Reshaping a nanobody against a Corynebacterium HNH endonuclease family protein

The target was an HNH endonuclease family protein from Corynebacterium, possibly a single domain of it: MQVTNLGICTTRHLLLVQTFGGSSGGCASNNAGGASGERGGVDPYTHQDMDRQNVDIDHIVPLAAAWDLGAYAWPEAQRQEFANDTLRNLVVTDSAVNREKSDATLSEWLPPVDQCAYSARFVRVIGDYGLALAEADARAAREACDI

The starting binder was a 126-residue nanobody: EVQLQASGGGLVQAGGSLRLSCAASGRSISTLTSAWFRQAPGKEREFVTAILGISGITSYTDSVKGRFTISRDNAKNTVYLEMNSLKPEDTAVYYCATNTGAIGPRDFDPSLFDYWGQGTQVTVSS

The predicted pose of the binder on its target:
Amino acid sequence: MQVTNLGICTTRHLLLVQTFGGSSGGCASNNAGGASGERGGVDPYTHQDMDRQNVDIDHIVPLAAAWDLGAYAWPEAQRQEFANDTLRNLVVTDSAVNREKSDATLSEWLPPVDQCAYSARFVRVIGDYGLALAEADARAAREACDI
Amino acid sequence: EVQLQASGGGLVQAGGSLRLSCAASGRSISTLTSAWFRQAPGKEREFVTAILGISGITSYTDSVKGRFTISRDNAKNTVYLEMNSLKPEDTAVYYCATNTGAIGPRDFDPSLFDYWGQGTQVTVSS
């Protein structure tokens, strides 16, 4: 999915509509909620209901981590594709969860639930984009999945 | 507003154990990051350990790994530090701290913590 340069956050808007429904979805945090027709969304990292007004878009493999693992060498178009990959690398989560995760890699942070599934997705994104898998992250993935 | 009260310090011989408690009031700490810091005479306050609020992941400074354990009991609104195999260099005033915002797994600078308990003295004799 492409993000336009006209100040419209198409990726964020799409994800919020997919998660909560309705016609709302300004890209700014001030516009995150308030539209009629919305439904509740469940946070994939905690299994708790999310407050639409207190969510962020998380990169499973954070942009800072990807840079260090090989994205520094990518053309800009590939970096934009990675940054906006709603199918592989983007999650809507509670803002406090997103801030606690920060730019942490797999060896530094895991969600409180579904740790093996999260780890598998992290490693899958690394592989799909040809990024390097750090030794500590590989170890963390094996531990989270009991292998 | 969170108020913290640390207790459990004392004098112990090297190799001994102590358990510190940090009782919280005013608000539940179940989703807050909690940490222990220590300050030896003439030194700056240093990070010892933390437990992240949401994930529950714990972090330890290298010098205490394998000897110290942080935990919390949400029903008692209390954070604990179990200290085993104590060494004279563990002698310090120990402080508990929490914040009201999320703190990442590498961000344990004292300036990031909003609330602090009064210290409890731990003295380890050789």

The site comprised a short target helix, A96 to K101, and the following loop out to P112. Numbering is sequential along each chain rather than by an antibody scheme, and all swaps were in the binder. Every structure and binding outcome here was computed, and none was measured. Each candidate was built on and compared with the best design so far, called the parent.

1. I54F/S55A/I57V/P105R changed both CDR2 and CDR3. Binder I54 had lain against target A96, V97, E100 and P112, S55 had hydrogen-bonded to target E100, I57 had touched target W109, and P105 had rested on target A104 and E108. The variant was predicted to lose much of its affinity. It had no reliable pose, and no single swap could be blamed.

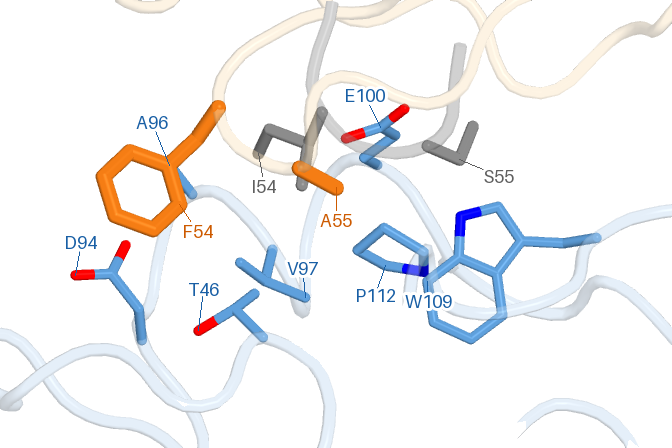
I54F and S55A near target A96, V97, E100 and W109, with old side chains gray, new ones orange and target residues blue. Here and below, any dashes link polar atoms that lie close in one sampled model; the text follows the consensus of the predictions, so the two can differ.

2. S55N/G104K replaced the serine bonded to target E100 and a glycine that grazed target R99, E100 and S102. The computed verdict was far weaker binding than the parent's. No convincing complex emerged, perhaps because one or both larger side chains lacked room.

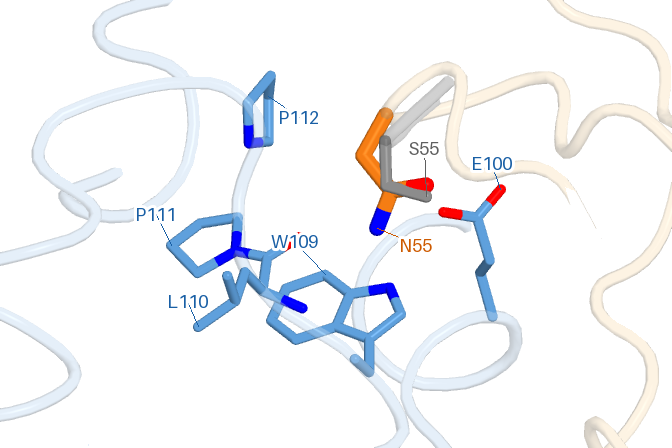
S55N overlaid on the parent's pose, near target E100, W109 and L110.

3. G101E/A102P changed a CDR3 glycine with no lasting contact and an alanine lying against target A96, R99 and E100. This candidate was modelled to bind more tightly and became the parent. Binder E101 formed a salt bridge with target R99, while P102 kept the alanine's contacts. The charge pair probably helped, and proline may have stiffened the loop, but neither swap was tried alone.

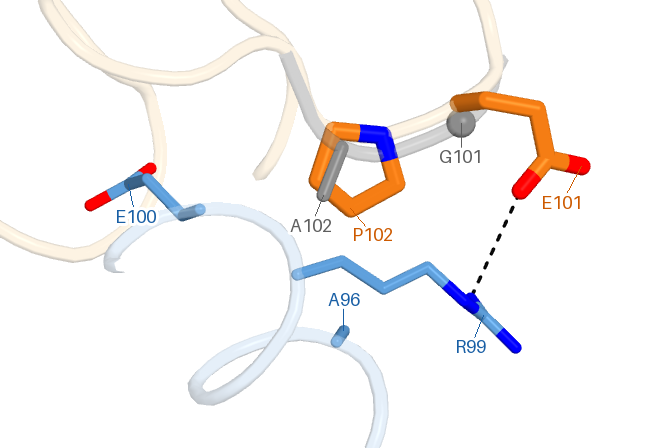
G101E and A102P beside target A96, R99 and E100.

4. L52M/G53N/S55D/G104R altered residues around target E100, which binder L52 had leaned on, G53 and S55 had hydrogen-bonded, and G104 had brushed. Built into the parent, the swaps greatly loosened predicted binding. The binder could not be placed with confidence. An aspartate beside that glutamate could have been repulsive, though the other swaps were also suspects.

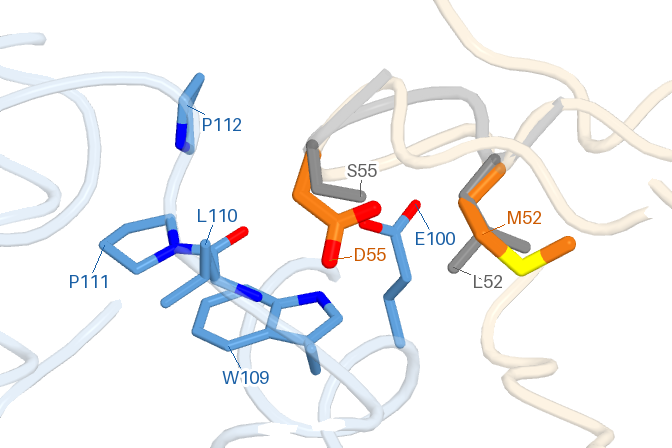
S55D and L52M overlaid on the parent's pose, near target E100 and W109.

5. L52I/G53S/I57L/P102T again changed the leucine and glycine at target E100, plus an isoleucine now just reaching target E108 and L110, and the proline on the target helix. The binder ended up much worse in the prediction, without a dependable pose. The β-branched replacements, or the loss of glycine's flexibility, may have distorted the loops.

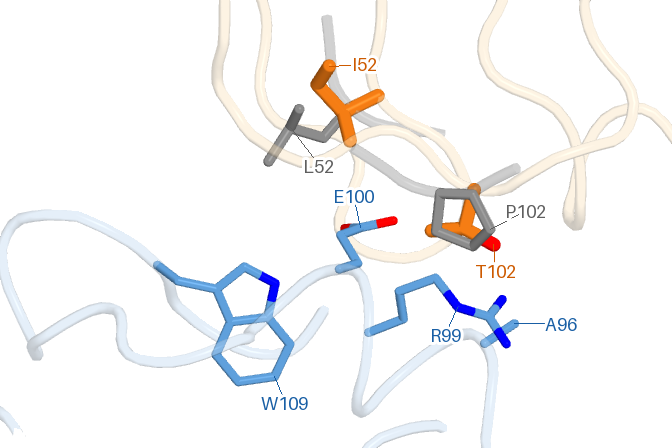
P102T and L52I with target A96, R99, E100 and W109.

6. T58P/D107Y changed one residue in CDR2 and one in CDR3, neither in steady contact with the target. With these installed, the candidate was expected to be a far inferior binder. It had no trustworthy pose, and the parent's contacts did not explain the loss.

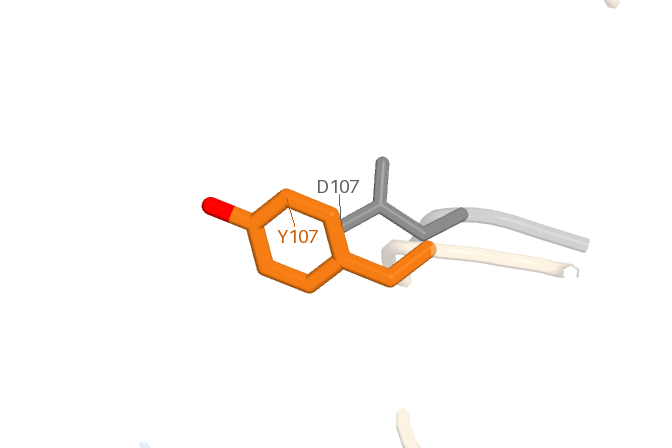
D107Y, with no target residue near enough to draw.

7. I57F/D107Y paired the same CDR3 swap with a replacement for the isoleucine skimming target E108 and L110. The variant was predicted to lose affinity. Binder F57 settled against target E108, W109 and L110, and Y107 grazed target S102 and D103, but binder R106 lost its hydrogen bond to the target D103 backbone. The tyrosine may have disturbed its neighbor, which would fit both candidates that carried it.

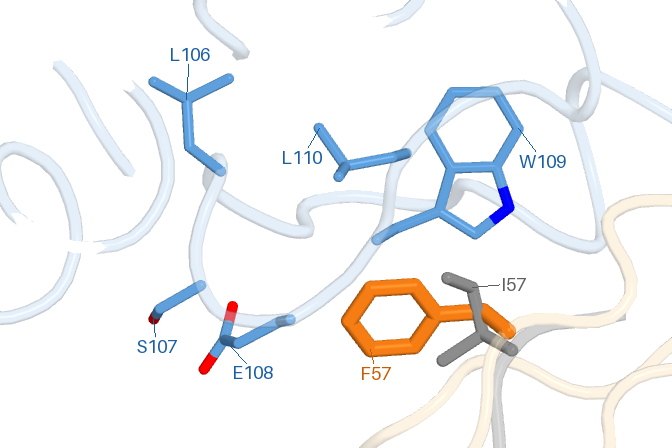
I57F beside target E108, W109 and L110.

8. I57F/P110E replaced that lightly engaged isoleucine again, this time with a swap at a CDR3 proline that made no steady contact. Computed binding was weaker than the parent's. The phenylalanine lay against target E108 and W109, and binder E110 found no lasting partner. These contacts offered no clear reason for the drop.

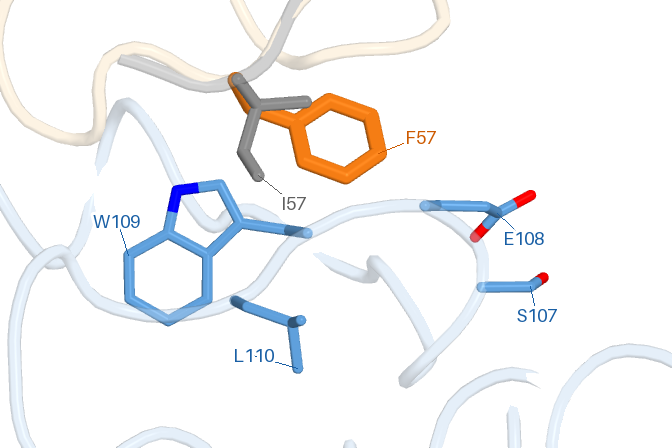
I57F with target S107, E108, W109 and L110.

9. L52M/I103V/P105L/R106Q fell mostly in CDR3. Binder L52 and, faintly, I103 had touched target E100, P105 had sat on target A104 and E108, and R106 had salt-bridged target D103 and E108. This candidate was modelled to bind far more loosely, with no well-defined pose. Removing a positive charge from between acidic residues was a plausible cause, although that swap was not isolated.

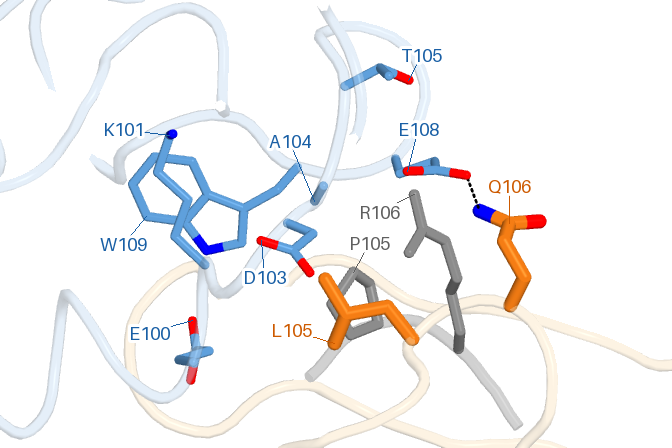
P105L and R106Q near target D103, A104 and E108.

10. L52I/I54P/S55P/P105Q changed CDR2 residues gripping target E100, including I54 and S55 with their backbone hydrogen bonds, and the proline on target A104 and E108. Introduced into the parent, the swaps sharply weakened predicted binding and left no credible complex. Proline lacks an amide hydrogen and restricts the backbone, so consecutive prolines could well have undone that grip.

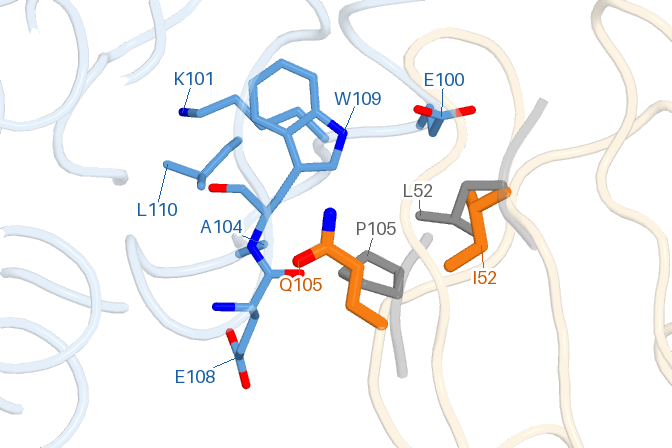
P105Q and L52I overlaid on the parent's pose, near target E100, A104 and E108.

11. G53Y/I54L/S55P/I57L replaced the whole stretch whose backbone bonded to target E100, along with the isoleucine near target E108 and L110. By the calculation, the binder ended up much worse. Its placement was uncertain, but a bulky ring in place of glycine and a proline in place of serine seemed likely to reshape the turn.

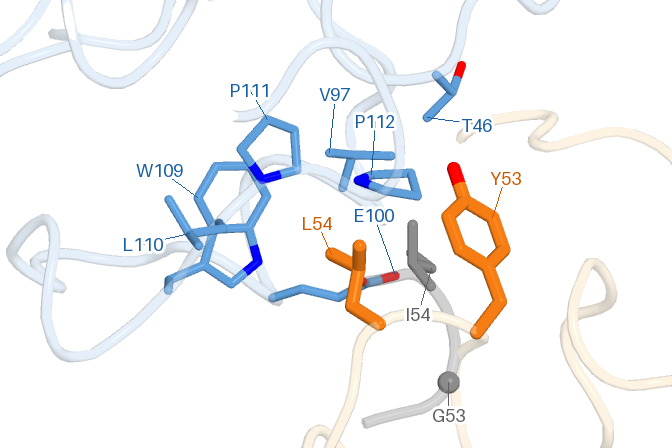
I54L and G53Y near target V97, E100, W109 and P112.

12. T58P/G104S changed a threonine without a steady partner and the glycine brushing target R99 and E100. With these installed, the candidate was predicted to be a superior binder and became the parent. Binder P58 made no lasting contact, and S104 only grazed target R99, E100 and S102. Binder S55 traded a hydrogen bond to target E100 for one to the target L110 backbone, while binder R106 lost its salt bridge to target D103. The contacts did not explain the gain, which may have come from loop shape.

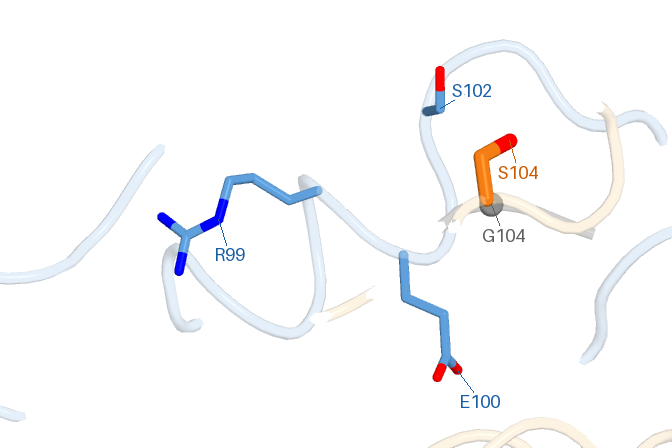
G104S beside target R99, E100 and S102.

13. L52Y/I54L/I103L/S104M changed residues that all reached target E100, firmly in CDR2 and faintly in CDR3, with binder I54 also covering target A96, V97 and P112. The variant was predicted to suffer a large loss of affinity. No reliable pose was found, possibly because tyrosine or methionine crowded the helix.

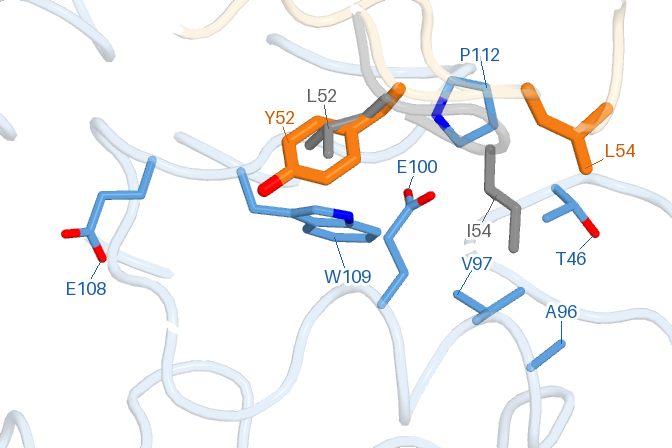
I54L and L52Y overlaid on the parent's pose, near target A96, V97, E100 and W109.

14. I57F/N99A/S104G/F108L replaced the isoleucine now resting on target L110, returned the lightly touching serine to glycine, and changed two CDR3 residues with no steady contact. Computed binding improved, and this candidate became the parent. Binder F57 spread across target S107, E108, W109 and L110, while binder A99 and L108 remained unengaged. Binder S55 switched back from target L110 to E100, and binder R106 lost its bond to the target D103 backbone. The broader aromatic packing may have helped, but I57F had also appeared in two weaker candidates, so any benefit apparently depended on context.

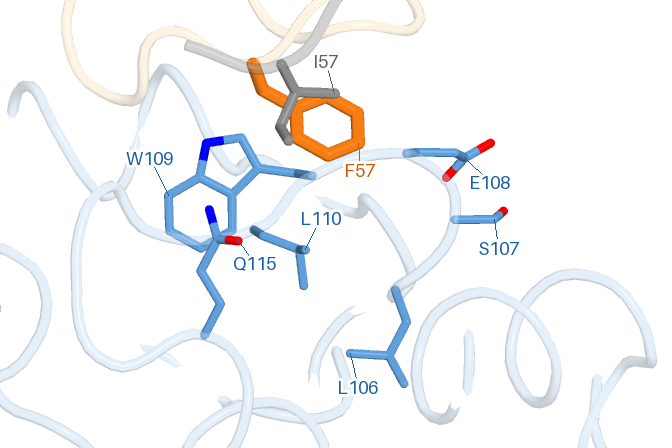
I57F alongside target S107, E108, W109 and L110.

15. S55G/G104Y removed the serine side chain lying by target E100 and W109, and put a ring on the glycine skirting target R99, E100 and S102. This candidate was modelled to bind much more loosely and had no convincing pose. The missing hydroxyl, the added bulk or both could have been responsible.

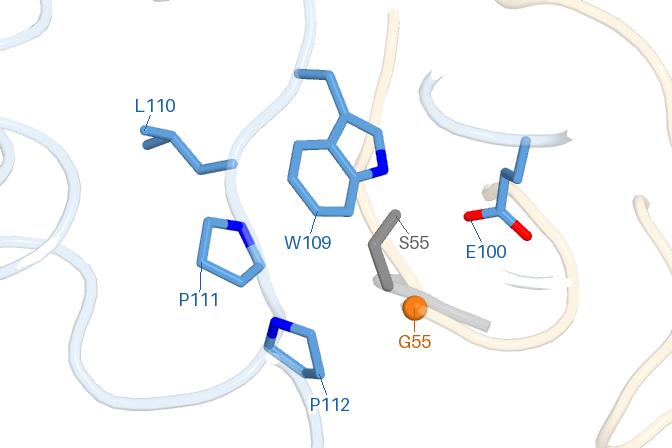
S55G near target E100, W109 and L110.

16. F57R/P102A replaced the ring covering target S107 to L110 and the proline on target A96, R99 and E100. Built into the parent, the pair loosened predicted binding. Binder R57 hydrogen-bonded to the target S107 backbone and lay against target W109 and L110, but no longer E108. Binder A102 kept the proline's contacts, I54 regained target P112, and S55 again shifted a bond from target E100 to L110. Lost aromatic packing or a more flexible CDR3 may have outweighed the new contacts.

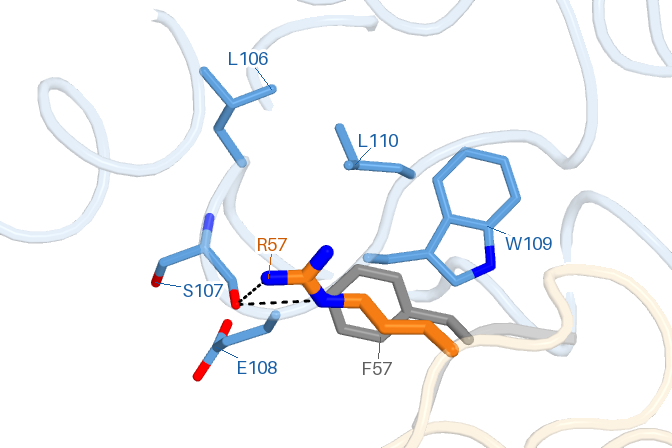
F57R beside target S107, E108, W109 and L110.

17. S55F/I103Y put aromatic residues in place of the serine bonded to target E100 and an isoleucine that just reached it. The binder ended up far worse in the prediction and could not be placed reliably. Phenylalanine could not have supplied the hydroxyl's hydrogen bond, and either ring may have been too large.

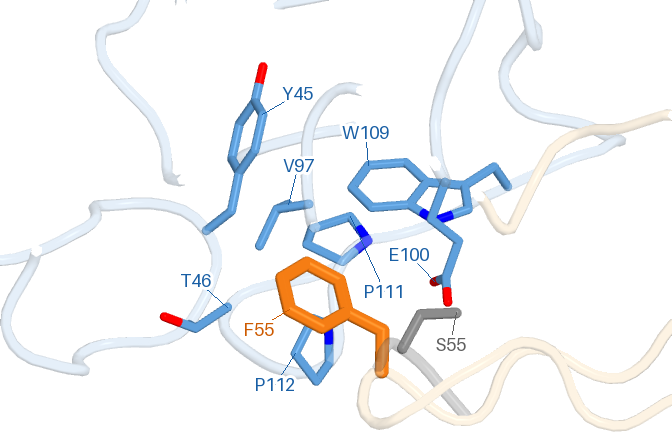
S55F overlaid on the parent's pose, near target V97, E100, W109 and P112.

The best design was candidate 14, predicted to bind far better than the starting nanobody. It carried I57F/T58P/N99A/G101E/A102P/F108L, with binder position 104 back at glycine: EVQLQASGGGLVQAGGSLRLSCAASGRSISTLTSAWFRQAPGKEREFVTAILGISGFPSYTDSVKGRFTISRDNAKNTVYLEMNSLKPEDTAVYYCATATEPIGPRDLDPSLFDYWGQGTQVTVSS

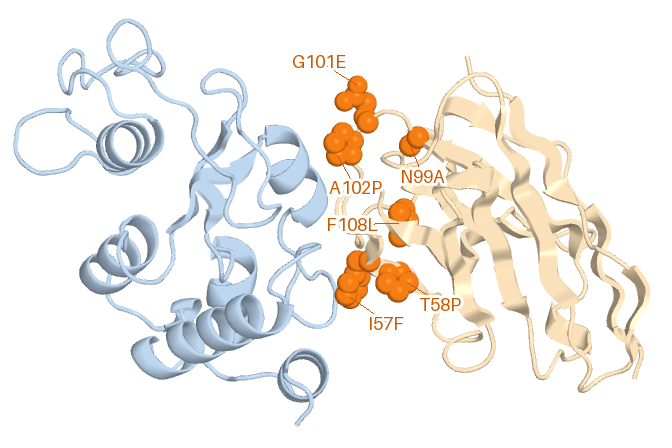
The final complex, with the target pale blue, the binder pale orange and side chains that differ from the start as orange spheres.

The predictions favored a binder that held target E100 with an intact CDR2 turn. That meant leucine at binder position 52, glycine at 53, isoleucine at 54 against target A96 and V97, and a small hydroxyl at 55 beside target W109, with backbone hydrogen bonds from the last three. Every candidate that altered this stretch fared far worse, although each carried several swaps. At binder position 57, phenylalanine covered target S107 to L110, but it featured in an improvement only alongside P58 and CDR3 changes.

In CDR3, the favored arrangement matched the target's charges, with an acid at binder 101 for target R99 and an arginine at binder 106 for target E108. Compact prolines at binder 102 and 105 rested on the helix and loop, respectively, and binder 104 stayed small, as glycine or serine. With the same caution about combined swaps, the predictions argued against prolines or added bulk within binder 52 to 55, large side chains at 104, loss of the charge at 106 and tyrosine at 107.